Mutations in a minibinder against a thioredoxin-like fold protein

The target was a thioredoxin-like fold domain-containing protein from Acidobacteriota.

Target sequence: MRTPKLLLALALTATAASVPAVAQFVSGQAPSTTFKDTSMLKPPAGAKVAIWEFVDLECPACSRAYPLVHELSMKYGVPVVMKDFPLGGAHIWSFDAAVYARYMQDKLPNGKNIADQYRLAIFQNQNMIASKDDLLRATQKFLADRKQQLPFVVDPQGELANEVKTDRALGDRIGINQTPTIWVVTDKAFQQISDFEQIEPAIQNAKAQAGSSAAETKKVAKK

Starting binder sequence: MSRSEDSKKRIEEAADKMDPEDAEAIRKLLARGENLDDDSYRMLMYGILLALKDNNFSAFFAAA

Backbone model:
Amino acid sequence: MRTPKLLLALALTATAASVPAVAQFVSGQAPSTTFKDTSMLKPPAGAKVAIWEFVDLECPACSRAYPLVHELSMKYGVPVVMKDFPLGGAHIWSFDAAVYARYMQDKLPNGKNIADQYRLAIFQNQNMIASKDDLLRATQKFLADRKQQLPFVVDPQGELANEVKTDRALGDRIGINQTPTIWVVTDKAFQQISDFEQIEPAIQNAKAQAGSSAAETKKVAKK
Amino acid sequence: MSRSEDSKKRIEEAADKMDPEDAEAIRKLLARGENLDDDSYRMLMYGILLALKDNNFSAFFAAA
């Protein structure tokens, strides 16, 4: 007799058939089914479709979602709008990791790519990072491998922390209560993703809708 | 759900244009990837793609 409850309780991946397939959005909270303000859920300028992702670098489900979202972004040519949403509580270092990623993004040459590499490295090493000191050591190694180093004071005026807090506040305005929280968006609509298998069909549907809207807009403008 | 061939194809095409030493390292990583579960596979593929965009494989391989 199979016992799905026991499989859900174990984060063992020895057979690859165990827990990951049944625990896709496990962050300690149920997915939100109601939202407050969704007016910001739009593609960035120049894009007709985008993926919005709210991320906590300490969240195990985010480590699974991150490479998938970016794979599909590249496959379909749609941008990712990634927002920091450090959950706090037991997630004792995710805020600091977000600040370090922002340092790389804002201060380093090719900073967007380096920050993405850093987030991936942190996701790869989540189980080895048990403290802010572990995070600092992992961050210093990551930068040293790239012939860079953290300054003695990373965020002397709190500007990077404010960027993270701004993203967190945006998620609070929407009413997010878990990570990852993912939408596929167009100018006119958005679809919340409740499991990873929905992402690709949602992108395909959004691209079809955006194509139809562009054609309709052109017809109207011709009048 | 299943593995995307799109990332693997992009990586193989890039490897065909690289120095032989780097190309061989990439191909060994691709071969190792075949033994990974799907989540680890995706993470490896994206890591390679980011390193290709940055043109900096030594830092990526040092972490492996």
């Amino acid at each position: 007799m199979r016992t799905p409850k026991l499989l859900l309780a174990l984060a063992l991946t020895a057979t690859a058939a165990s827990v990951p397939a049944v625990a896709q959005f496990v962050s300690g909270q149920a997915p939100s089914t109601t939202f407050k303000d969704t007016s910001m859920l739009k593609p960035p300028a120049g894009a007709k479709v985008a993926i919005w992702e709210f991320v906590d670098l300490e969240c195990p489900a985010c480590s699974r979602a991150y490479p998938l979202v970016h794979e599909l972004s590249m496959k379909y040519g749609v941008p990712v709008v990634m927002k920091d949403f450090p959950l706090g509580g037991a997630h004792i270092w995710s805020f600091d990791a977000a600040v370090y990623a922002r340092y790389m993004q804002d201060k380093l040459p090719n900073g967007k790519n380096i920050a993405d590499q850093y987030r991936l490295a942190i996701f790869q090493n989540q189980n080895m990072i048990a403290s802010k000191d572990d995070l600092l050591r992992a961050t210093q190694k990551f930068l040293a491998d790239r012939k860079q180093q953290l300054p003695f004071v990373v965020d002397p005026q709190g500007e990077l922390a404010n960027e993270v807090k701004t993203d967190r506040a945006l998620g609070d305005r929407i009413g997010i209560n878990q990570t990852p929280t993912i939408w596929v968006v167009t100018d006119k609509a958005f679809q919340q993703i409740s499991d990873f298998e929905q992402i690709e069909p949602a992108i395909q549907n959004a691209k079809a809708q955006a194509g139809s809207s562009a054609a309709e807009t052109k017809k109207v403008a011709k009048k | 759900m299943s593995r995307s061939e799109d990332s693997k194809k992009r990586i193989e095409e890039a490897a065909d244009k690289m120095d032989p030493e780097d190309a061989e390292a990439i191909r060994k990583l691709l071969a190792r990837g075949e033994n990974l579960d799907d989540d680890s596979y995706r993470m490896l593929m994206y890591g390679i793609l980011l390193a290709l965009k940055d043109n900096n494989f030594s830092a990526f391989f040092a972490a492996a």

All structures and effects described here are model predictions, and none has been checked by experiment.

Trial 1. R42Y replaced an arginine in the binder's third helix that lay against the target's Pro67 and Leu68 and formed a salt bridge with its Glu71. The predicted effect was strongly negative compared with the starting design, which served as the first baseline. The model could not place the variant reliably, so there were no new contacts to inspect. Arginine combines a flexible hydrocarbon stem with a charged tip, and a rigid, neutral ring was probably a poor substitute for both.

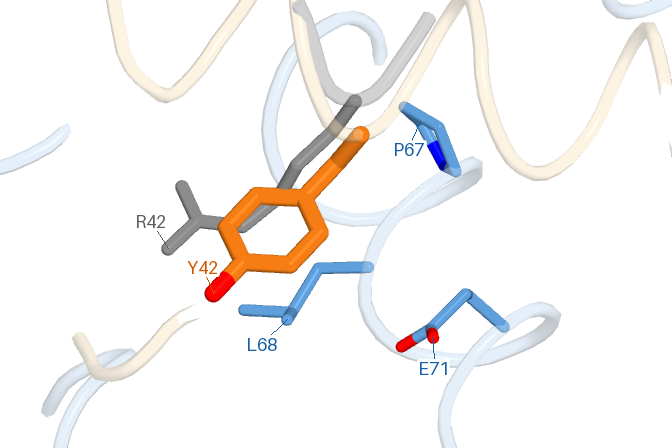
R42Y is shown with target residues Pro67, Leu68 and Glu71, the old side chain in gray, the new one in orange and the target's residues in blue. In every panel, a dashed line is a polar contact in that particular model; only those that persist from model to model count as bonds in the text.

Trial 2. R42I put a branched hydrophobic residue in place of the same arginine, beside the target's Pro67, Leu68 and Glu71. It was predicted to impair binding severely. Ile42 still touched Pro67 and Leu68 but could not form the salt bridge, and the binder's Tyr46 lost its hydrogen bond to the target's His70. Binder Ser7 gained a hydrogen bond to Glu71 and binder Asp39 a salt bridge to the target's Arg64, but these evidently did not compensate. Covering the nonpolar patch seemed to be only part of the arginine's job.

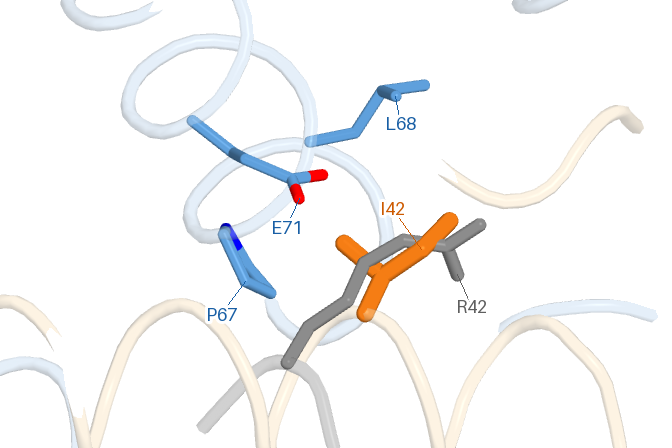
R42I is shown with the target's Pro67, Leu68 and Glu71.

Trial 3. D6E + K53E + D54S changed both ends of the interface. In the binder's first helix, Asp6 had rested against the target's Lys75. In the third, Lys53 had grazed the target's Asn113, and Asp54 had hydrogen-bonded to its Asn110 and Gln117. Predicted binding was essentially unchanged, and the baseline stayed. The binder shifted, with Glu6 still against Lys75, Glu53 hydrogen-bonded to Asn113, and Ser54 only brushing Asn110 and Asn113. The bond gained at position 53 may have offset those lost at 54, although the individual effects could not be separated.

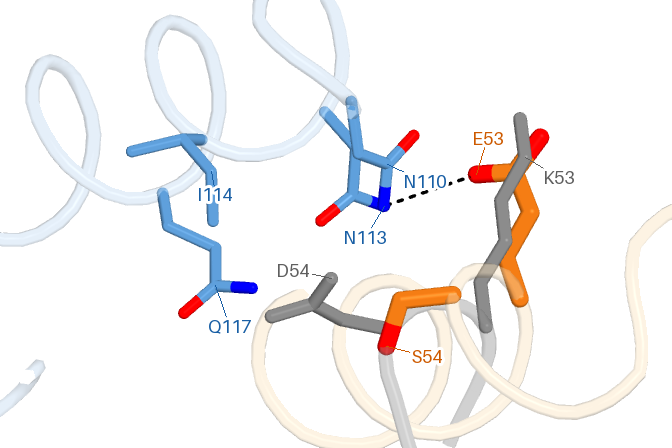
D54S and K53E are shown with the target's Asn110, Asn113, Ile114 and Gln117.

Trial 4. M1K + D6E + L50Y altered the binder's N-terminal Met1, which touched the target's Glu197, along with Asp6 beside Lys75 and Leu50, which sat against the target's Asp116 and Gln117. By the model, this variant was far less likely to bind. No dependable arrangement of the complex emerged. Since D6E had been part of a neutral combination in trial 3, suspicion fell more on the other two mutations. Tyrosine may have been too bulky for the leucine's place in the third helix, but lysine at position 1 could also have been responsible.

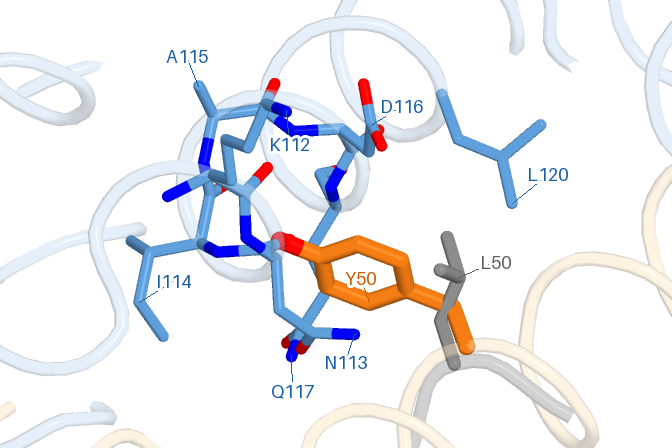
L50Y, laid onto the baseline's pose, is shown with target residues Lys112 through Gln117 and Leu120.

Trial 5. M1F + R10K + R42N replaced three binder residues: Met1 next to the target's Glu197, Arg10, which hydrogen-bonded to the backbone of the target's Met74, and Arg42 over Pro67, Leu68 and Glu71. Together they were predicted to weaken binding greatly, and the binder's position became uncertain. Asparagine is short and neutral, so a penalty at position 42 would fit the first two trials. Lysine might also have failed to reproduce the backbone bond of Arg10, and no single mutation could be blamed.

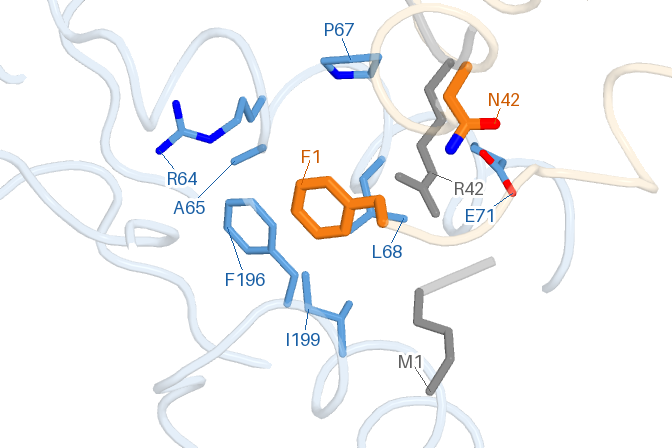
M1F and R42N, laid onto the baseline's pose, are shown with the target's Arg64, Ala65, Pro67, Leu68, Glu71, Phe196 and Ile199.

Trial 6. M43N + N56M + A62Y involved binder residues with very different roles. Met43, in the third helix, nestled among the target's Ser63, Pro67, Leu120, Phe123 and Gln124. Asn56, in a loop, had no consistent target contact, and Ala62, in the fourth helix, only skimmed the target's Asp145. The predicted effect was negative and large, with no trustworthy placement of the binder. M43N was the likeliest cause, since a short polar amide would fill that largely hydrophobic pocket poorly, but it was not tested alone.

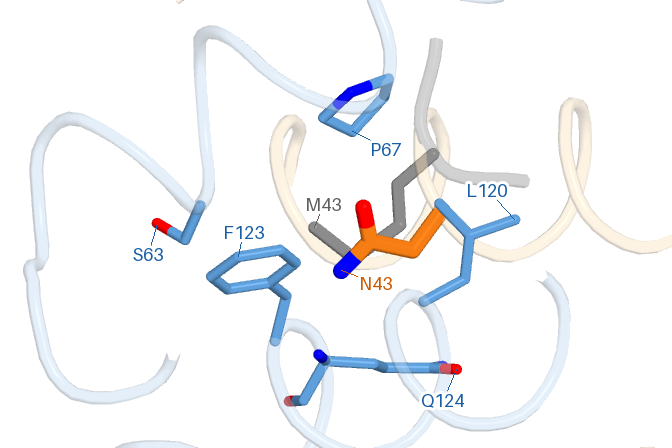
M43N is shown with the target's Ser63, Pro67, Leu120, Phe123 and Gln124.

Trial 7. D54R reversed the charge of the binder residue that hydrogen-bonded to the target's Asn110, in a loop, and Gln117, in a helix. The model rated the variant much less likely to bind and did not settle on a position for it. Serine had been tolerated here alongside other mutations in trial 3, so losing the aspartate's bonds was probably not the whole explanation. More plausibly, a long, positively charged side chain did not suit this cluster of target amides.

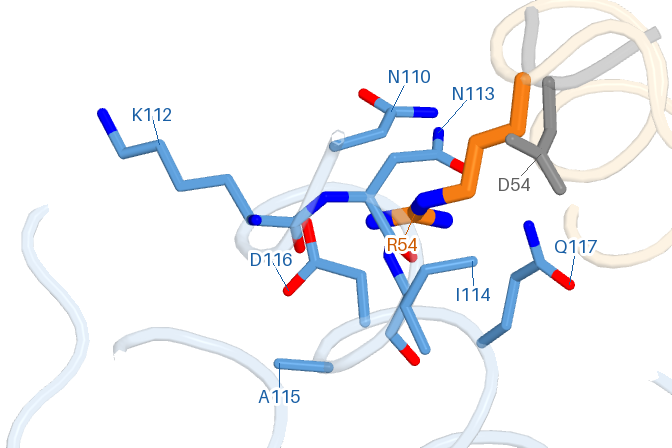
D54R, laid onto the baseline's pose, is shown with the target's Asn110 and Lys112 through Gln117.

Trial 8. R42V introduced a small branched residue where the binder's arginine met the target's Pro67, Leu68 and Glu71. It was predicted to weaken binding clearly, though less than the earlier substitutions there. Val42 kept contact with Pro67 and Leu68 and had no salt bridge. As with isoleucine, binder Ser7 bonded to Glu71, binder Asp39 paired with Arg64, and the bond from binder Tyr46 to His70 disappeared. Valine presumably lacked the reach of arginine, but the contacts did not explain why it cost less than isoleucine.

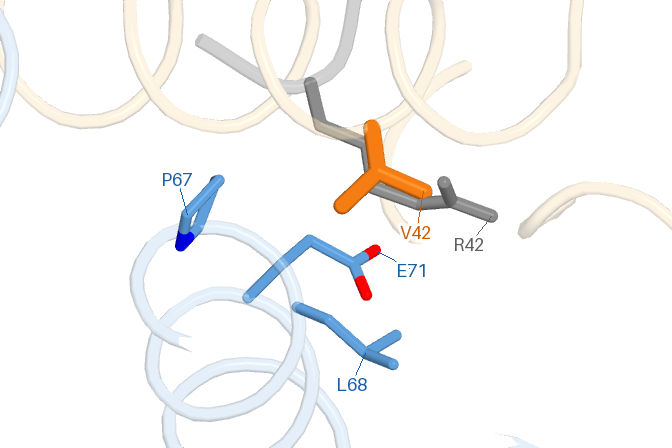
R42V is shown with the target's Pro67, Leu68 and Glu71.

Trial 9. R42K exchanged one long basic side chain for another at the binder position that spanned the target's Pro67 and Leu68 and paired with Glu71. Binding was predicted to be badly impaired, and the model offered no reliable complex. Positive charge alone was therefore not enough. Taken together, the substitutions suggested that the site favored arginine's particular length and its broad, flat guanidinium group, which can both lie against a surface and donate several hydrogen bonds.

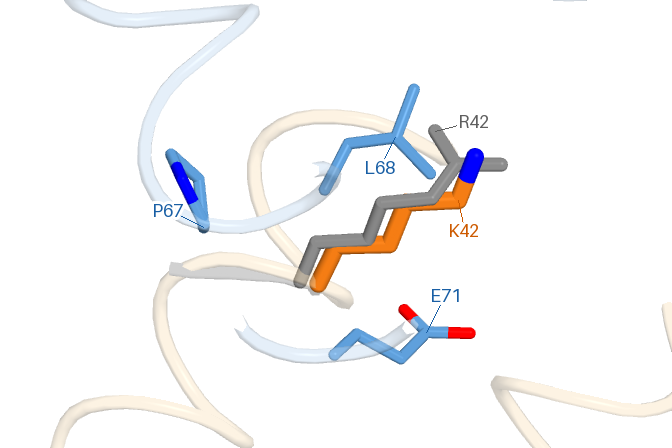
R42K, laid onto the baseline's pose, is shown with the target's Pro67, Leu68 and Glu71.

Trial 10. L49E placed an acidic residue in the binder's third helix, where Leu49 had leaned on the target's Met74. The predicted effect was sharply negative, leaving the binding arrangement unresolved. Met74 offers a nonpolar side chain with nothing to balance a carboxylate. The mutation probably removed a hydrophobic contact and also added the cost of drawing a charge partly out of water.

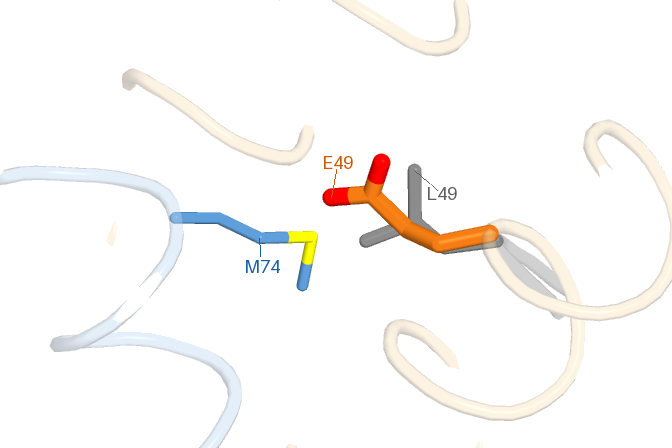
L49E is shown with the target's Met74.

Trial 11. R3L changed an arginine near the start of the binder's first helix that had no consistent contact with the target. It was predicted to strengthen binding, and the variant became the baseline. The binder shifted, and Leu3 settled against the target's Glu71, Leu72 and Lys75. Binder Met1 gained a backbone hydrogen bond to Lys75, Ser7 took over from Ser4 in bonding to Glu71, and Arg10 came to rest against Met74. Leucine likely suited the nonpolar surface formed by Leu72 and the stems of its charged neighbors, whereas arginine may have been repelled by Lys75. Binder Arg42 lost its salt bridge to Glu71, so that bond was not indispensable in the new arrangement.

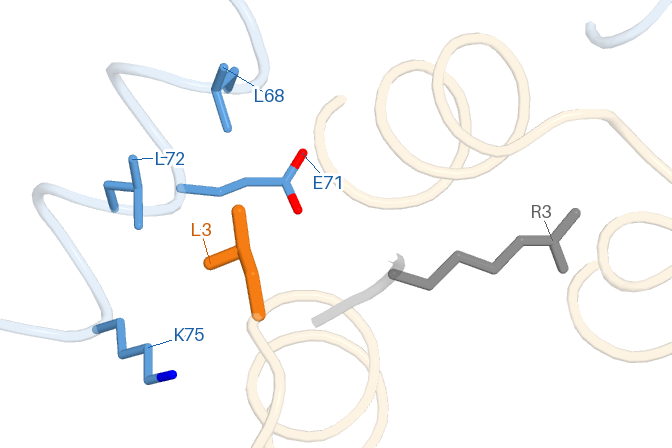
R3L is shown with the target's Leu68, Glu71, Leu72 and Lys75, with the old binder laid onto the new pose.

Trial 12. M1Y replaced the binder's first residue, whose backbone now hydrogen-bonded to the target's Lys75. Against the new baseline, the variant was far less likely to bind, by the model, and could not be positioned with any certainty. Tyrosine has the same backbone as methionine, so the contacts did not account for the result. The outcome did raise the possibility that the mutations at position 1 had contributed to the losses in trials 4 and 5.

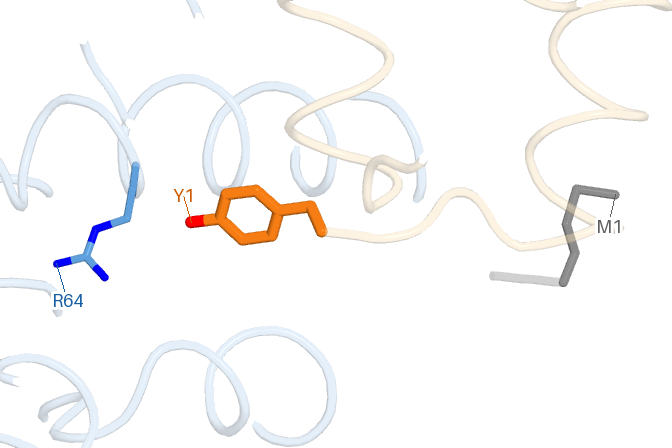
M1Y, laid onto the baseline's pose, is shown with the target's Arg64.

Trial 13. A25R + K53Q + A64I changed three peripheral binder residues. Ala25, in the second helix, had no lasting target contact, Lys53 only glanced off the target's Asn113, and the C-terminal Ala64 lightly touched the target's Leu6. The combination was predicted to improve binding, and all three mutations were carried into the baseline. Gln53 formed a hydrogen bond to Asn113, while neither Arg25 nor Ile64 engaged the target consistently. The pairing of two amides was the most visible explanation. However, Glu53 had also bonded to Asn113 in trial 3 without a net gain, and effects of the other two mutations on the binder's own fold could not be excluded.

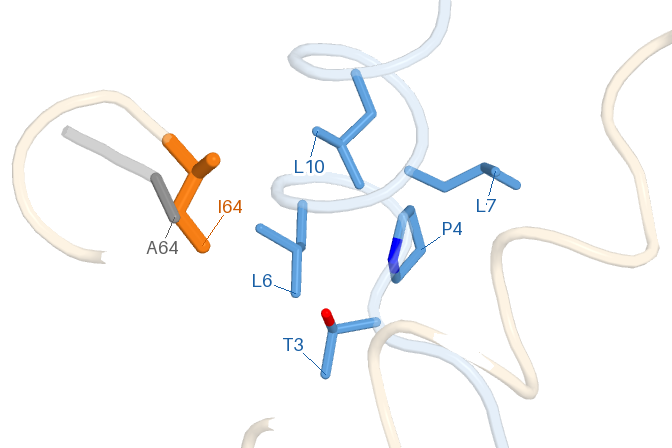
A64I is shown with the target's Thr3, Pro4, Leu6, Leu7 and Leu10.

Trial 14. D6S removed the negative charge from the binder residue lying beside the target's Lys75. Predicted binding stayed about the same, and the mutation was not kept. Ser6 touched Lys75 just as the aspartate had. This agreed with the neutral combination containing glutamate in trial 3 and suggested that charge pairing contributed little at this position.

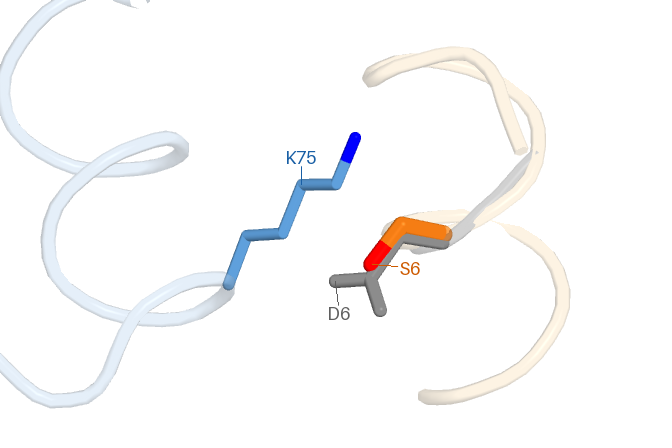
D6S is shown with the target's Lys75.

Trial 15. Y46R replaced the tyrosine in the middle of the binder's third helix, which touched the target's Tyr66, Pro67, His70, Glu71, Met74 and Leu120. The mutation was predicted to weaken binding drastically, and the model found no convincing way to seat the binder. The ring had covered a broad, largely nonpolar surface between two target helices. A flexible, charged arginine probably could not fill that space, even with Glu71 nearby as a possible partner.

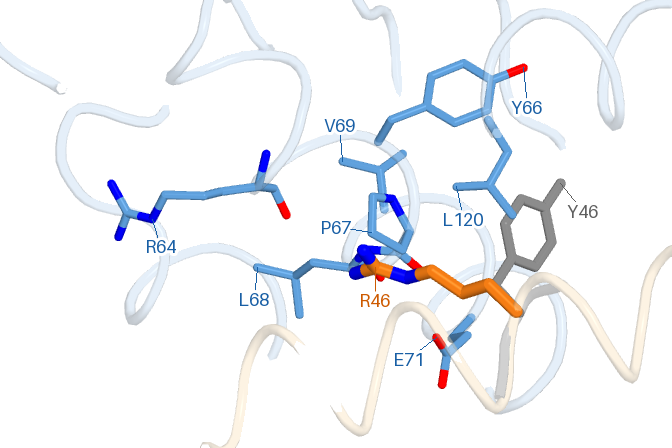
Y46R, laid onto the baseline's pose, is shown with the target's Arg64, Tyr66, Pro67, Leu68, Val69, Glu71 and Leu120.

The best design overall was the baseline from trial 13, carrying R3L + A25R + K53Q + A64I. By the model, it was far more likely to bind than the starting design, and its interface was predicted with confidence.

Final binder sequence: MSLSEDSKKRIEEAADKMDPEDAERIRKLLARGENLDDDSYRMLMYGILLALQDNNFSAFFAAI

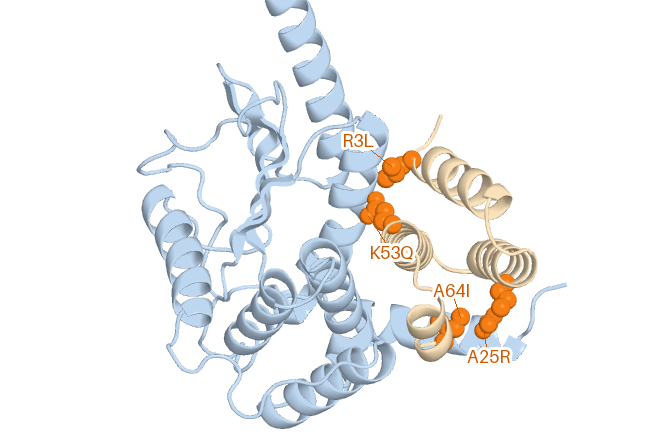
The whole final complex is shown with the target in pale blue, the binder in pale orange and the side chains that differ from the start as orange spheres.

For this target, the predictions favored an interface built on the binder's third helix. The best-supported choices there were an aromatic Tyr46 over the surface around the target's Pro67, His70 and Leu120, a hydrophobic Leu49 against Met74, and arginine specifically at position 42, across Pro67, Leu68 and Glu71. Binder Met43, near the target's Phe123, and Leu50, against Asp116 and Gln117, also appeared worth keeping as aliphatic side chains, though they were changed only in combinations.

Around this core, the predictions favored a hydrophobic leucine at binder position 3, facing the target's Glu71, Leu72 and Lys75. Hydrogen-bonding residues such as Gln53 and Asp54 suited the target's Asn110, Asn113 and Gln117, while binder position 6 accepted either aspartate or serine. The model disfavored arginine at binder positions 46 and 54, glutamate at 49, tyrosine at 1, and every replacement tried for Arg42, including lysine.